# Mutating a minibinder against a GntR-family regulator

The target was a GntR-family transcriptional regulator from Cetobacterium.

Target sequence: MMVIKKKKSIREQVYDYLKDEIVNGKIKEGSRIVEEEFAEKLNISRTPLREAIRMLELEGLIEAREKGGVTVPKTTKKDVEEVVKIRIALETVIFEELFERVTKKDIERLEENVAKAAAIVNDEEKSLEVFKYFSEFNKILYSISDLPRVVTLINNLNLYLKKFRKISAENNNRRLSAHRDHAKIVELIKAGNKEEAIAVNRKHLLEAKEFLIKQVES

Starting binder: MSELERLYRAISIPREEFGNGEPTKSMIRWLIRNFAAALLREADRGEDPERNRAEAEALLAQLPNV

Here is the predicted structure of the unmutated complex.
């Protein structure tokens, strides 16, 4: 039997490269992407580059310019509000499916993550490490739902917020609040209390929104 | 119920689980565009390409109605 294997297309490789450059700030907000320069730099034709750029434009990570080329849009307060509202809706879908699938093993993984975060949450020198545990908590949580397309959308939303990760991690109230919310969510999952877990998660995300909006203005 | 139907219900119809607000046209358009983009990327990787492209096109065809 022949098994068909498909390598990443040049279009997908270019898409992944550009997306990573935008997300990590190597292509800054407001800066221009010039197709000819990137095609030459990457030693590729302009066709796969244009196709990758169209995908990024479809996702809203870049915008067409009037004078040609594309730019990385600047994040606004309205963008933060909208991103968080969409994330709440998507994570509600995650929780609805999660409660139908969660196993004892899944709960043990979440408990272990919460315990590891608890051990260092008050150590300001380990603030980024704490936020790595928070990100891993979400990864575990999302995986339980078995909704990979929804998870992809949530991850794309979170790319808009990635630049706030450091300032969020360094804020004591944000770290302590997030940790308490994660611990509470695990308890509610154990108790089978879906509606309250959704409510705690919504409040958690709205509190994060209020903090992030203040960062955009300053 | 499909992932898409769940997303539409959470976004498109005012609901208690979505709070008391209706999703904006920009939120609905964002969802349509990004779900379509995910399907197109799956198709590019050879994952059920004919079905995924058809579903993406059907989603994008809804944008003028939003």
């Amino acid at each position: 039997m022949m098994v068909i294997k498909k390598k990443k297309s040049i279009r997908e490789q270019v898409y992944d490269y550009l997306k990573d450059e935008i997300v990590n700030g190597k292509i800054k907000e407001g800066s221009r992407i010039v197709e000819e320069e990137f095609a030459e730099k990457l030693n590729i034709s302009r066709t796969p580059l244009r196709e990758a750029i169209r995908m990024l434009e479809l996702e809203g990570l870049i915008e067409a310019r009037e004078k040609g080329g594309v730019t990385v849009p600047k994040t606004t307060k309205k963008d933060v509000e909208e991103v968080v509202k969409i994330r709440i809706a998507l994570e509600t879908v995650i929780f609805e499916e999660l409660f139908e699938r969660v196993t004892k093993k899944d709960i043990e993984r979440l408990e272990e993550n919460v315990a590891k975060a608890a051990a260092i949450v008050n150590d300001e020198e380990k603030s980024l490490e704490v936020f790595k545990y928070f990100s891993e908590f979400n990864k575990i949580l999302y995986s339980i739902s078995d909704l990979p397309r929804v998870v992809t959308l949530i991850n794309n939303l979170n790319l808009y917020l990635k630049k706030f990760r450091k300032i969020s991690a360094e804020n004591n109230n944000r770290r302590l609040s997030a940790h308490r919310d994660h611990a509470k969510i695990v308890e509610l999952i154990k108790a089978g209390n879906k509606e309250e877990a959704i409510a705690v998660n919504r409040k958690h995300l709205l509190e994060a929104k209020e903090f992030l909006i203040k960062q955009v203005e300053s | 119920m499909s992932e898409l139907e769940r997303l539409y219900r959470a976004i498109s119809i005012p609901r208690e689980e979505f709070g008391n607000g209706e999703p904006t046209k920009s939120m609905i358009r964002w969802l349509i565009r990004n779900f379509a983009a995910a399907l197109l990327r799956e198709a590019d990787r050879g994952e059920d390409p004919e079905r995924n492209r058809a579903e993406a096109e059907a989603l994008l065809a809804q944008l003028p109605n939003v």

Every structure and binding outcome here was predicted from a modeled interface, not measured.

## Trial 1: R to W at position 33

On its own, R to W at position 33 appeared to disfavor predicted binding. Both side chains, on the binder's second helix, rested against target L58, so the bulky ring found no new partner. Binder A37 and L40 also lost touch with target E59 and M55, respectively. The starting binder remained the working design.

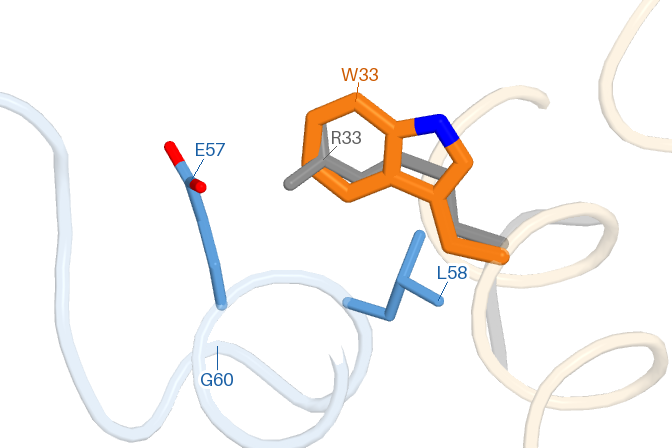
R (gray) to W (orange) at position 33, with target E57, L58 and G60 in blue. The close-ups each come from a single predicted structure, whose polar contacts are dashed; the description keeps to bonds found in a majority of the models.

## Trial 2: F to I at position 18

The variant with F to I at position 18 was predicted to bind about as well as the working design. This first-helix residue traded target A89 for K85, while binder L7 gained target V93 and binder N34 lost target L153. The exchanges may have balanced out, and F18 stayed.

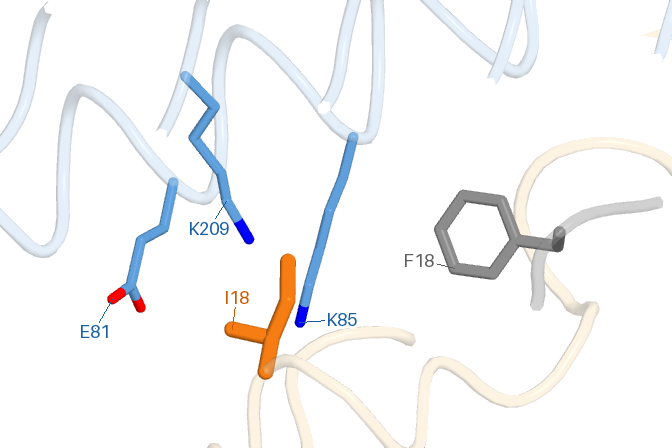
F to I at position 18 with target E81, K85 and K209, the old binder overlaid on the new pose.

## Trial 3: A to I at position 38

With A to I at position 38, the modeled interaction was greatly reinforced. Alanine, on the second helix, had only grazed target T152, whereas isoleucine nestled against R149, T152 and L153. The larger hydrophobic side chain probably filled an underused space, outweighing contacts lost by binder E3, N34 and L39. The mutation was kept.

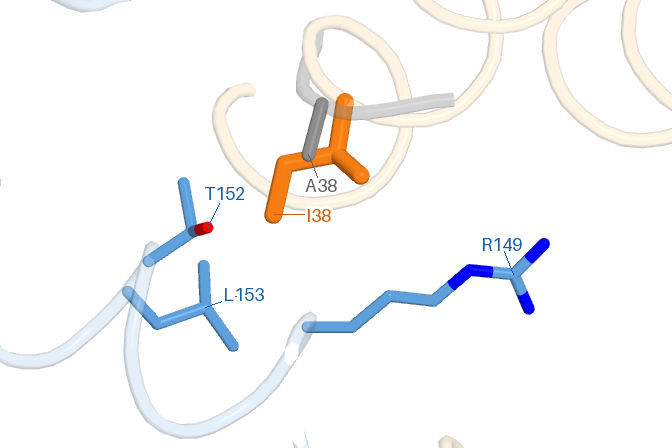
A to I at position 38, with target R149, T152 and L153.

## Trial 4: F to D at position 35, N to D at position 52

With F to D at position 35 and N to D at position 52, the binder was expected to bind far less tightly. Binder F35 had leaned on target R149, which N52 brushed from the binder's third helix. The variant could not be placed reliably, leaving its contacts unknown. Burying a charge in place of a ring may have been costly, but neither mutation was tested alone. Both were dropped.

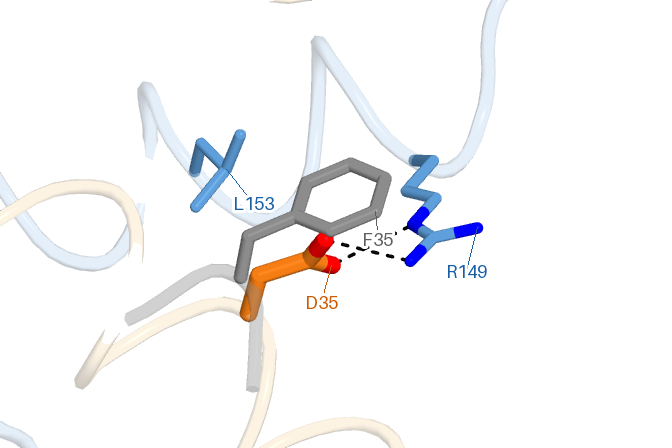
F to D at position 35, with target R149 and L153.

## Trial 5: E to F at position 3, T to R at position 24

For E to F at position 3 plus T to R at position 24, predicted affinity declined. Near the binder's N-terminus, F3 touched target V150 but gave up glutamate's salt bridge to R149. Binder R24 lost threonine's hydrogen bond to target E82, and binder L7 left target V150. Either polar loss could have mattered, and the pair was discarded.

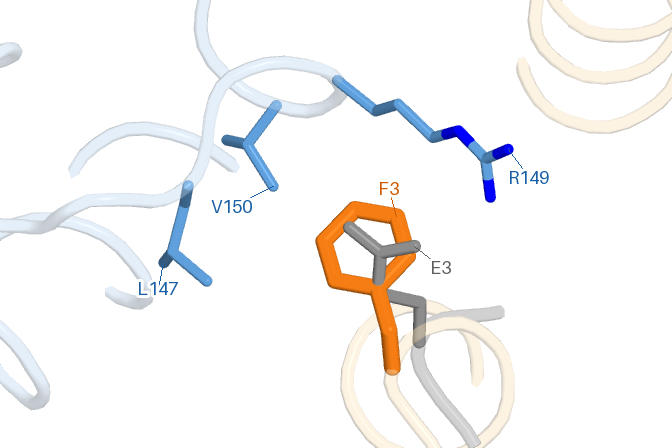
E to F at position 3, with target L147, R149 and V150.

## Trial 6: P to Q at position 23

The variant with P to Q at position 23 was predicted to bind more strongly. Proline, early in the second helix, had no lasting target contact, while glutamine lay against target E81 and hydrogen-bonded to K85. Binder E3 also gained hydrogen bonds to the backbone of target R149 and V150. These polar gains plausibly outweighed packing lost by binder L7, A10 and I11. Q23 joined the working design.

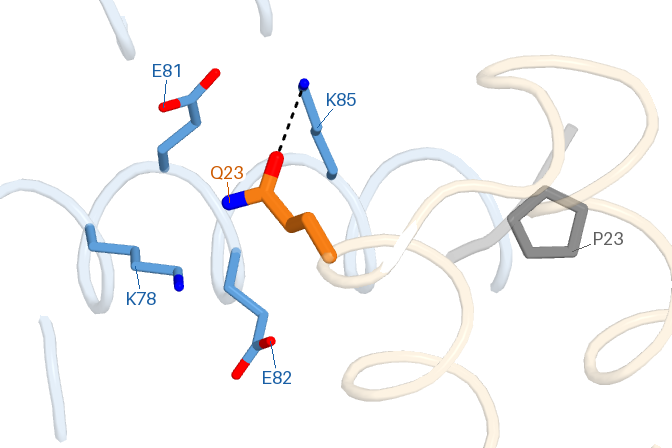
P to Q at position 23 with target K78, E81, E82 and K85, the old binder overlaid on the new pose.

## Trial 7: L to K at position 7, F to M at position 18

Taken together, L to K at position 7 and F to M at position 18 strongly disfavored predicted binding. Binder L7 had by now no stable target partner, and lysine brought a positive charge beside target R149. Binder F18 had pressed against target K85 and I88, but methionine only skimmed K85 and A89. Binder E3 also lost its hold on target R149. Repulsion and looser packing may both have contributed, and neither mutation was kept.

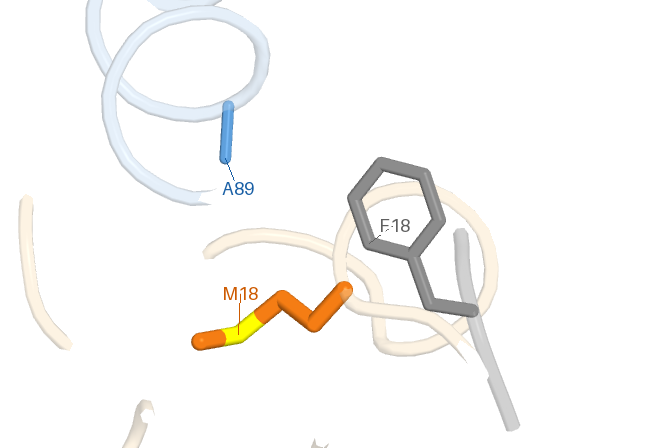
F to M at position 18 with target A89, the old binder overlaid on the new pose.

## Trial 8: M to W at position 27

The variant with M to W at position 27 was expected to bind less avidly. Methionine, on the second helix, fitted against target E82, K85 and I86. Tryptophan exchanged K85 for target V83 and L157, while binder F18 and Q23 lost packing against target I88 and E81, respectively. The rigid ring may have crowded its neighbors, and M27 stayed.

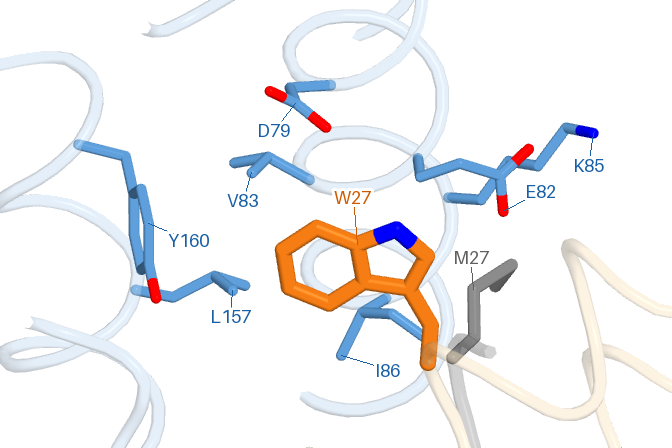
M to W at position 27, with target E82, V83, K85, I86 and L157.

## Trial 9: R to E at position 6, Q to M at position 23

With R to E at position 6 and Q to M at position 23, the modeled interaction was undermined. Binder R6 had formed salt bridges with target E97 and E100, whereas glutamate faced like charges at E96 and E97. Binder M23 could not replace glutamine's hydrogen bond to target K85. Either change could explain the decline, and both were dropped.

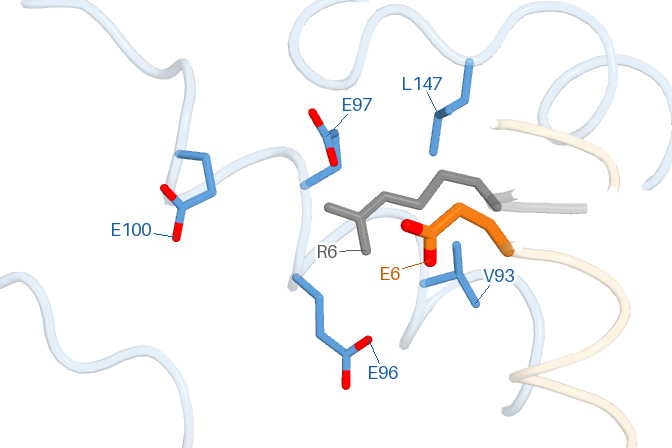
R to E at position 6, with target V93, E96, E97, E100 and L147.

## Trial 10: P to L at position 14, A to S at position 58

With P to L at position 14 and A to S at position 58, the binder was expected to bind more tightly. Position 14, on the first helix, touched target A89 before and after, while position 58, on the third, had no persistent target contact. Binder Q23 now hydrogen-bonded to target E81, and binder F18 lost target I88. These shifts did not clearly explain the gain. Both mutations were carried forward.

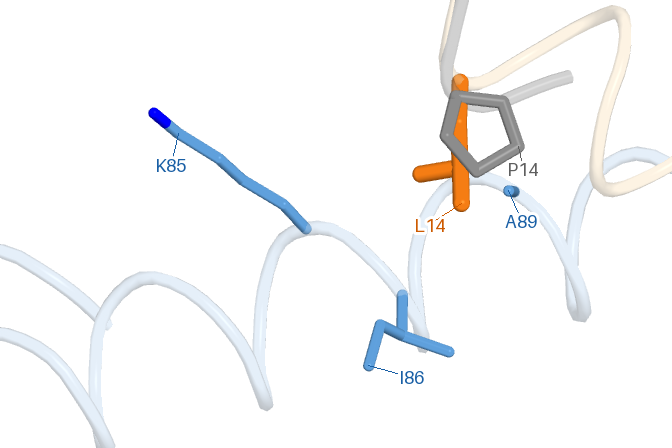
P to L at position 14, with target K85, I86 and A89.

## Trial 11: R to N at position 9

For R to N at position 9, predicted affinity was about unchanged. Arginine had rested on target V93 and paired with E96, while the shorter asparagine hardly reached V93. That salt bridge seemed dispensable, though R9 stayed.

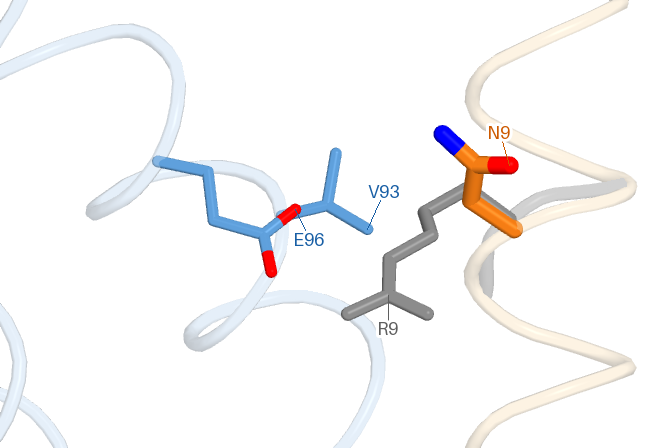
R to N at position 9, with target V93 and E96.

## Trial 12: E to W at position 17

The variant with E to W at position 17 showed computed binding on par with the working design. A salt bridge to target R202 gave way to packing against I88, T92 and R202, and binder F18 regained target I88. Nonpolar contact perhaps compensated for the lost charge pair. E17 was retained.

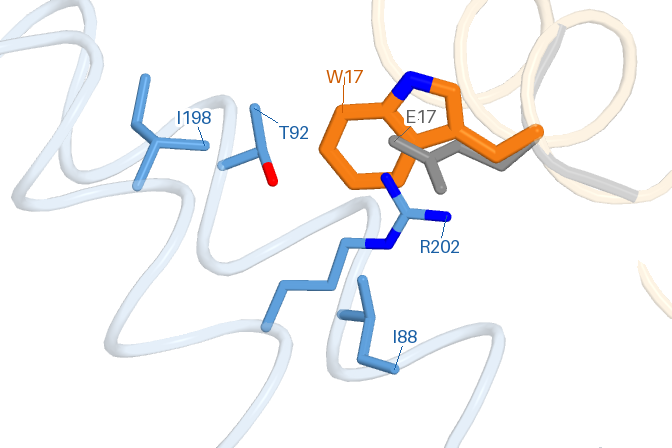
E to W at position 17, with target I88, T92, I198 and R202.

## Trial 13: R to A at position 6, L to Q at position 7

Together, R to A at position 6 and L to Q at position 7 appeared neutral for predicted binding. Alanine kept target L147 but lost V93 and the E97 salt bridge, possibly offset by a new hydrogen bond from binder M1's backbone to target E97. Glutamine gave up only a glancing contact with target L153. Neither was adopted, but their tolerance suggested that repulsion mattered more than losing R6 or L7 in earlier trials.

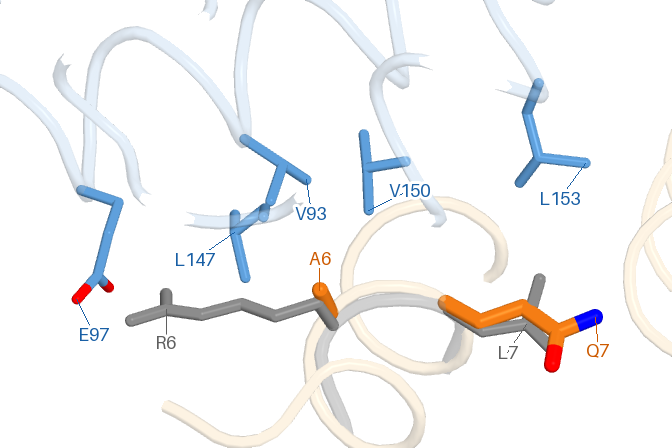
R to A at position 6 and L to Q at position 7, with target V93, E97, L147, V150 and L153.

## Trial 14: L to F at position 31, N to R at position 34

The variant with L to F at position 31 and N to R at position 34 was predicted to bind less avidly. Binder F31 still met target I86 and L90, and binder R34 kept the hydrogen bond to target E59's backbone while adding L153. However, binder E3 and Q23 lost hydrogen bonds, and binder W30 left target N156. The larger residues may have unsettled the fit, and both were discarded.

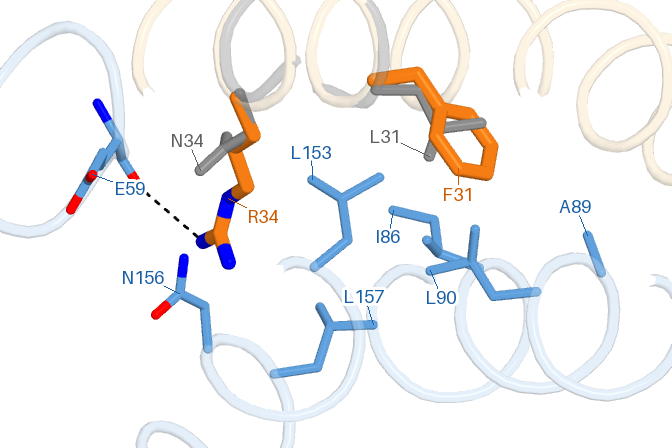
N to R at position 34 and L to F at position 31, with target E59, I86, L90, L153 and N156.

## Trial 15: R to K at position 33

After R to K at position 33, the modeled interaction was essentially undisturbed. Lysine lay against target L58 as arginine had, suggesting that a flexible, positively charged chain suited this spot better than tryptophan. R33 stayed.

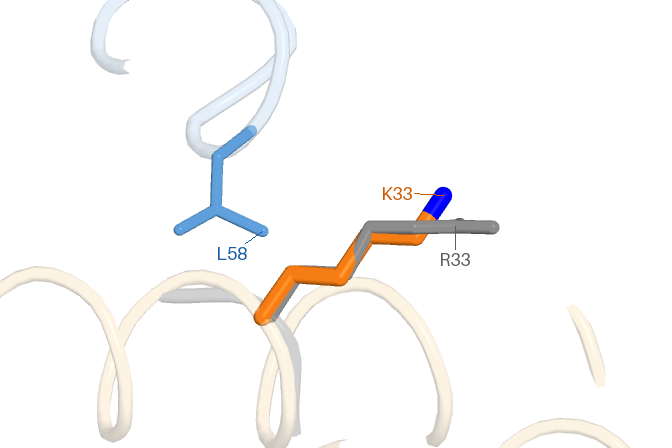
R to K at position 33, with target L58.

## Trial 16: F to I at position 35, E to R at position 42

With F to I at position 35 and E to R at position 42, the binder was expected to bind less tightly. Position 35 moved from target R149 to L153, and position 42 swapped its salt bridge with R149 for a like-charge encounter. Losses around R149 probably outweighed new contacts from binder L7, E17 and R41. Neither mutation was kept.

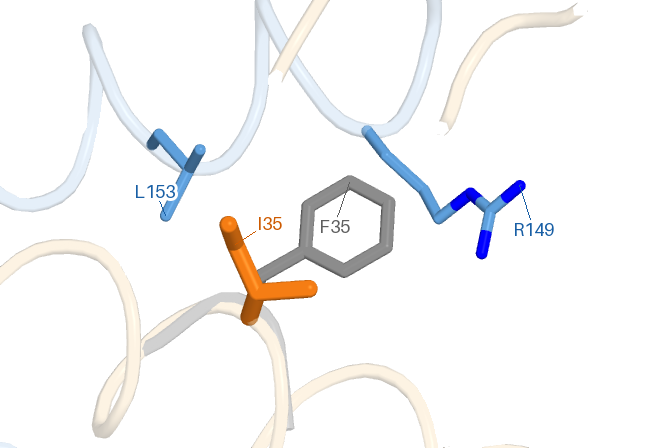
F to I at position 35, with target R149 and L153.

## What this target wants from a binder

The best design carried P to L at position 14, P to Q at position 23, A to I at position 38 and A to S at position 58. Its predicted binding was far better than the starting binder's.

Final binder: MSELERLYRAISILREEFGNGEQTKSMIRWLIRNFAAILLREADRGEDPERNRAEAESLLAQLPNV

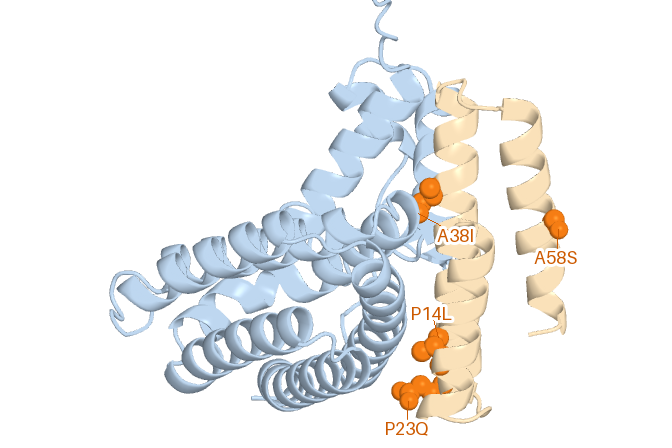
The final complex, with the target pale blue, the binder pale orange and mutated side chains as orange spheres.

The predictions most clearly favored a branched hydrophobic residue at binder position 38, against target R149, T152 and L153, and a hydrogen-bonding glutamine at 23, beside target E81 and K85. Binder L14 and S58 earned credit only as a pair.

The binder's second helix carried most of the modeled interface, with M27, W30 and L31 gathered around target I86. Binder R41 and R45 paired with target E12, binder D44 with target R11, and binder E42 with target R149, which binder F35 and E3 also held. Binder positions 9 and 17 tolerated quite different chemistry, and 33 accepted arginine or lysine.

The predictions disfavored tryptophan at 27 or 33, and added bulk at 31 and 34 together. Paired mutations also argued against positive charge near target R149, negative charge near target E96 and E97, and aspartates at binder positions 35 and 52. Overall, they favored filling spare room while preserving the surrounding hydrogen bonds and charge complementarity.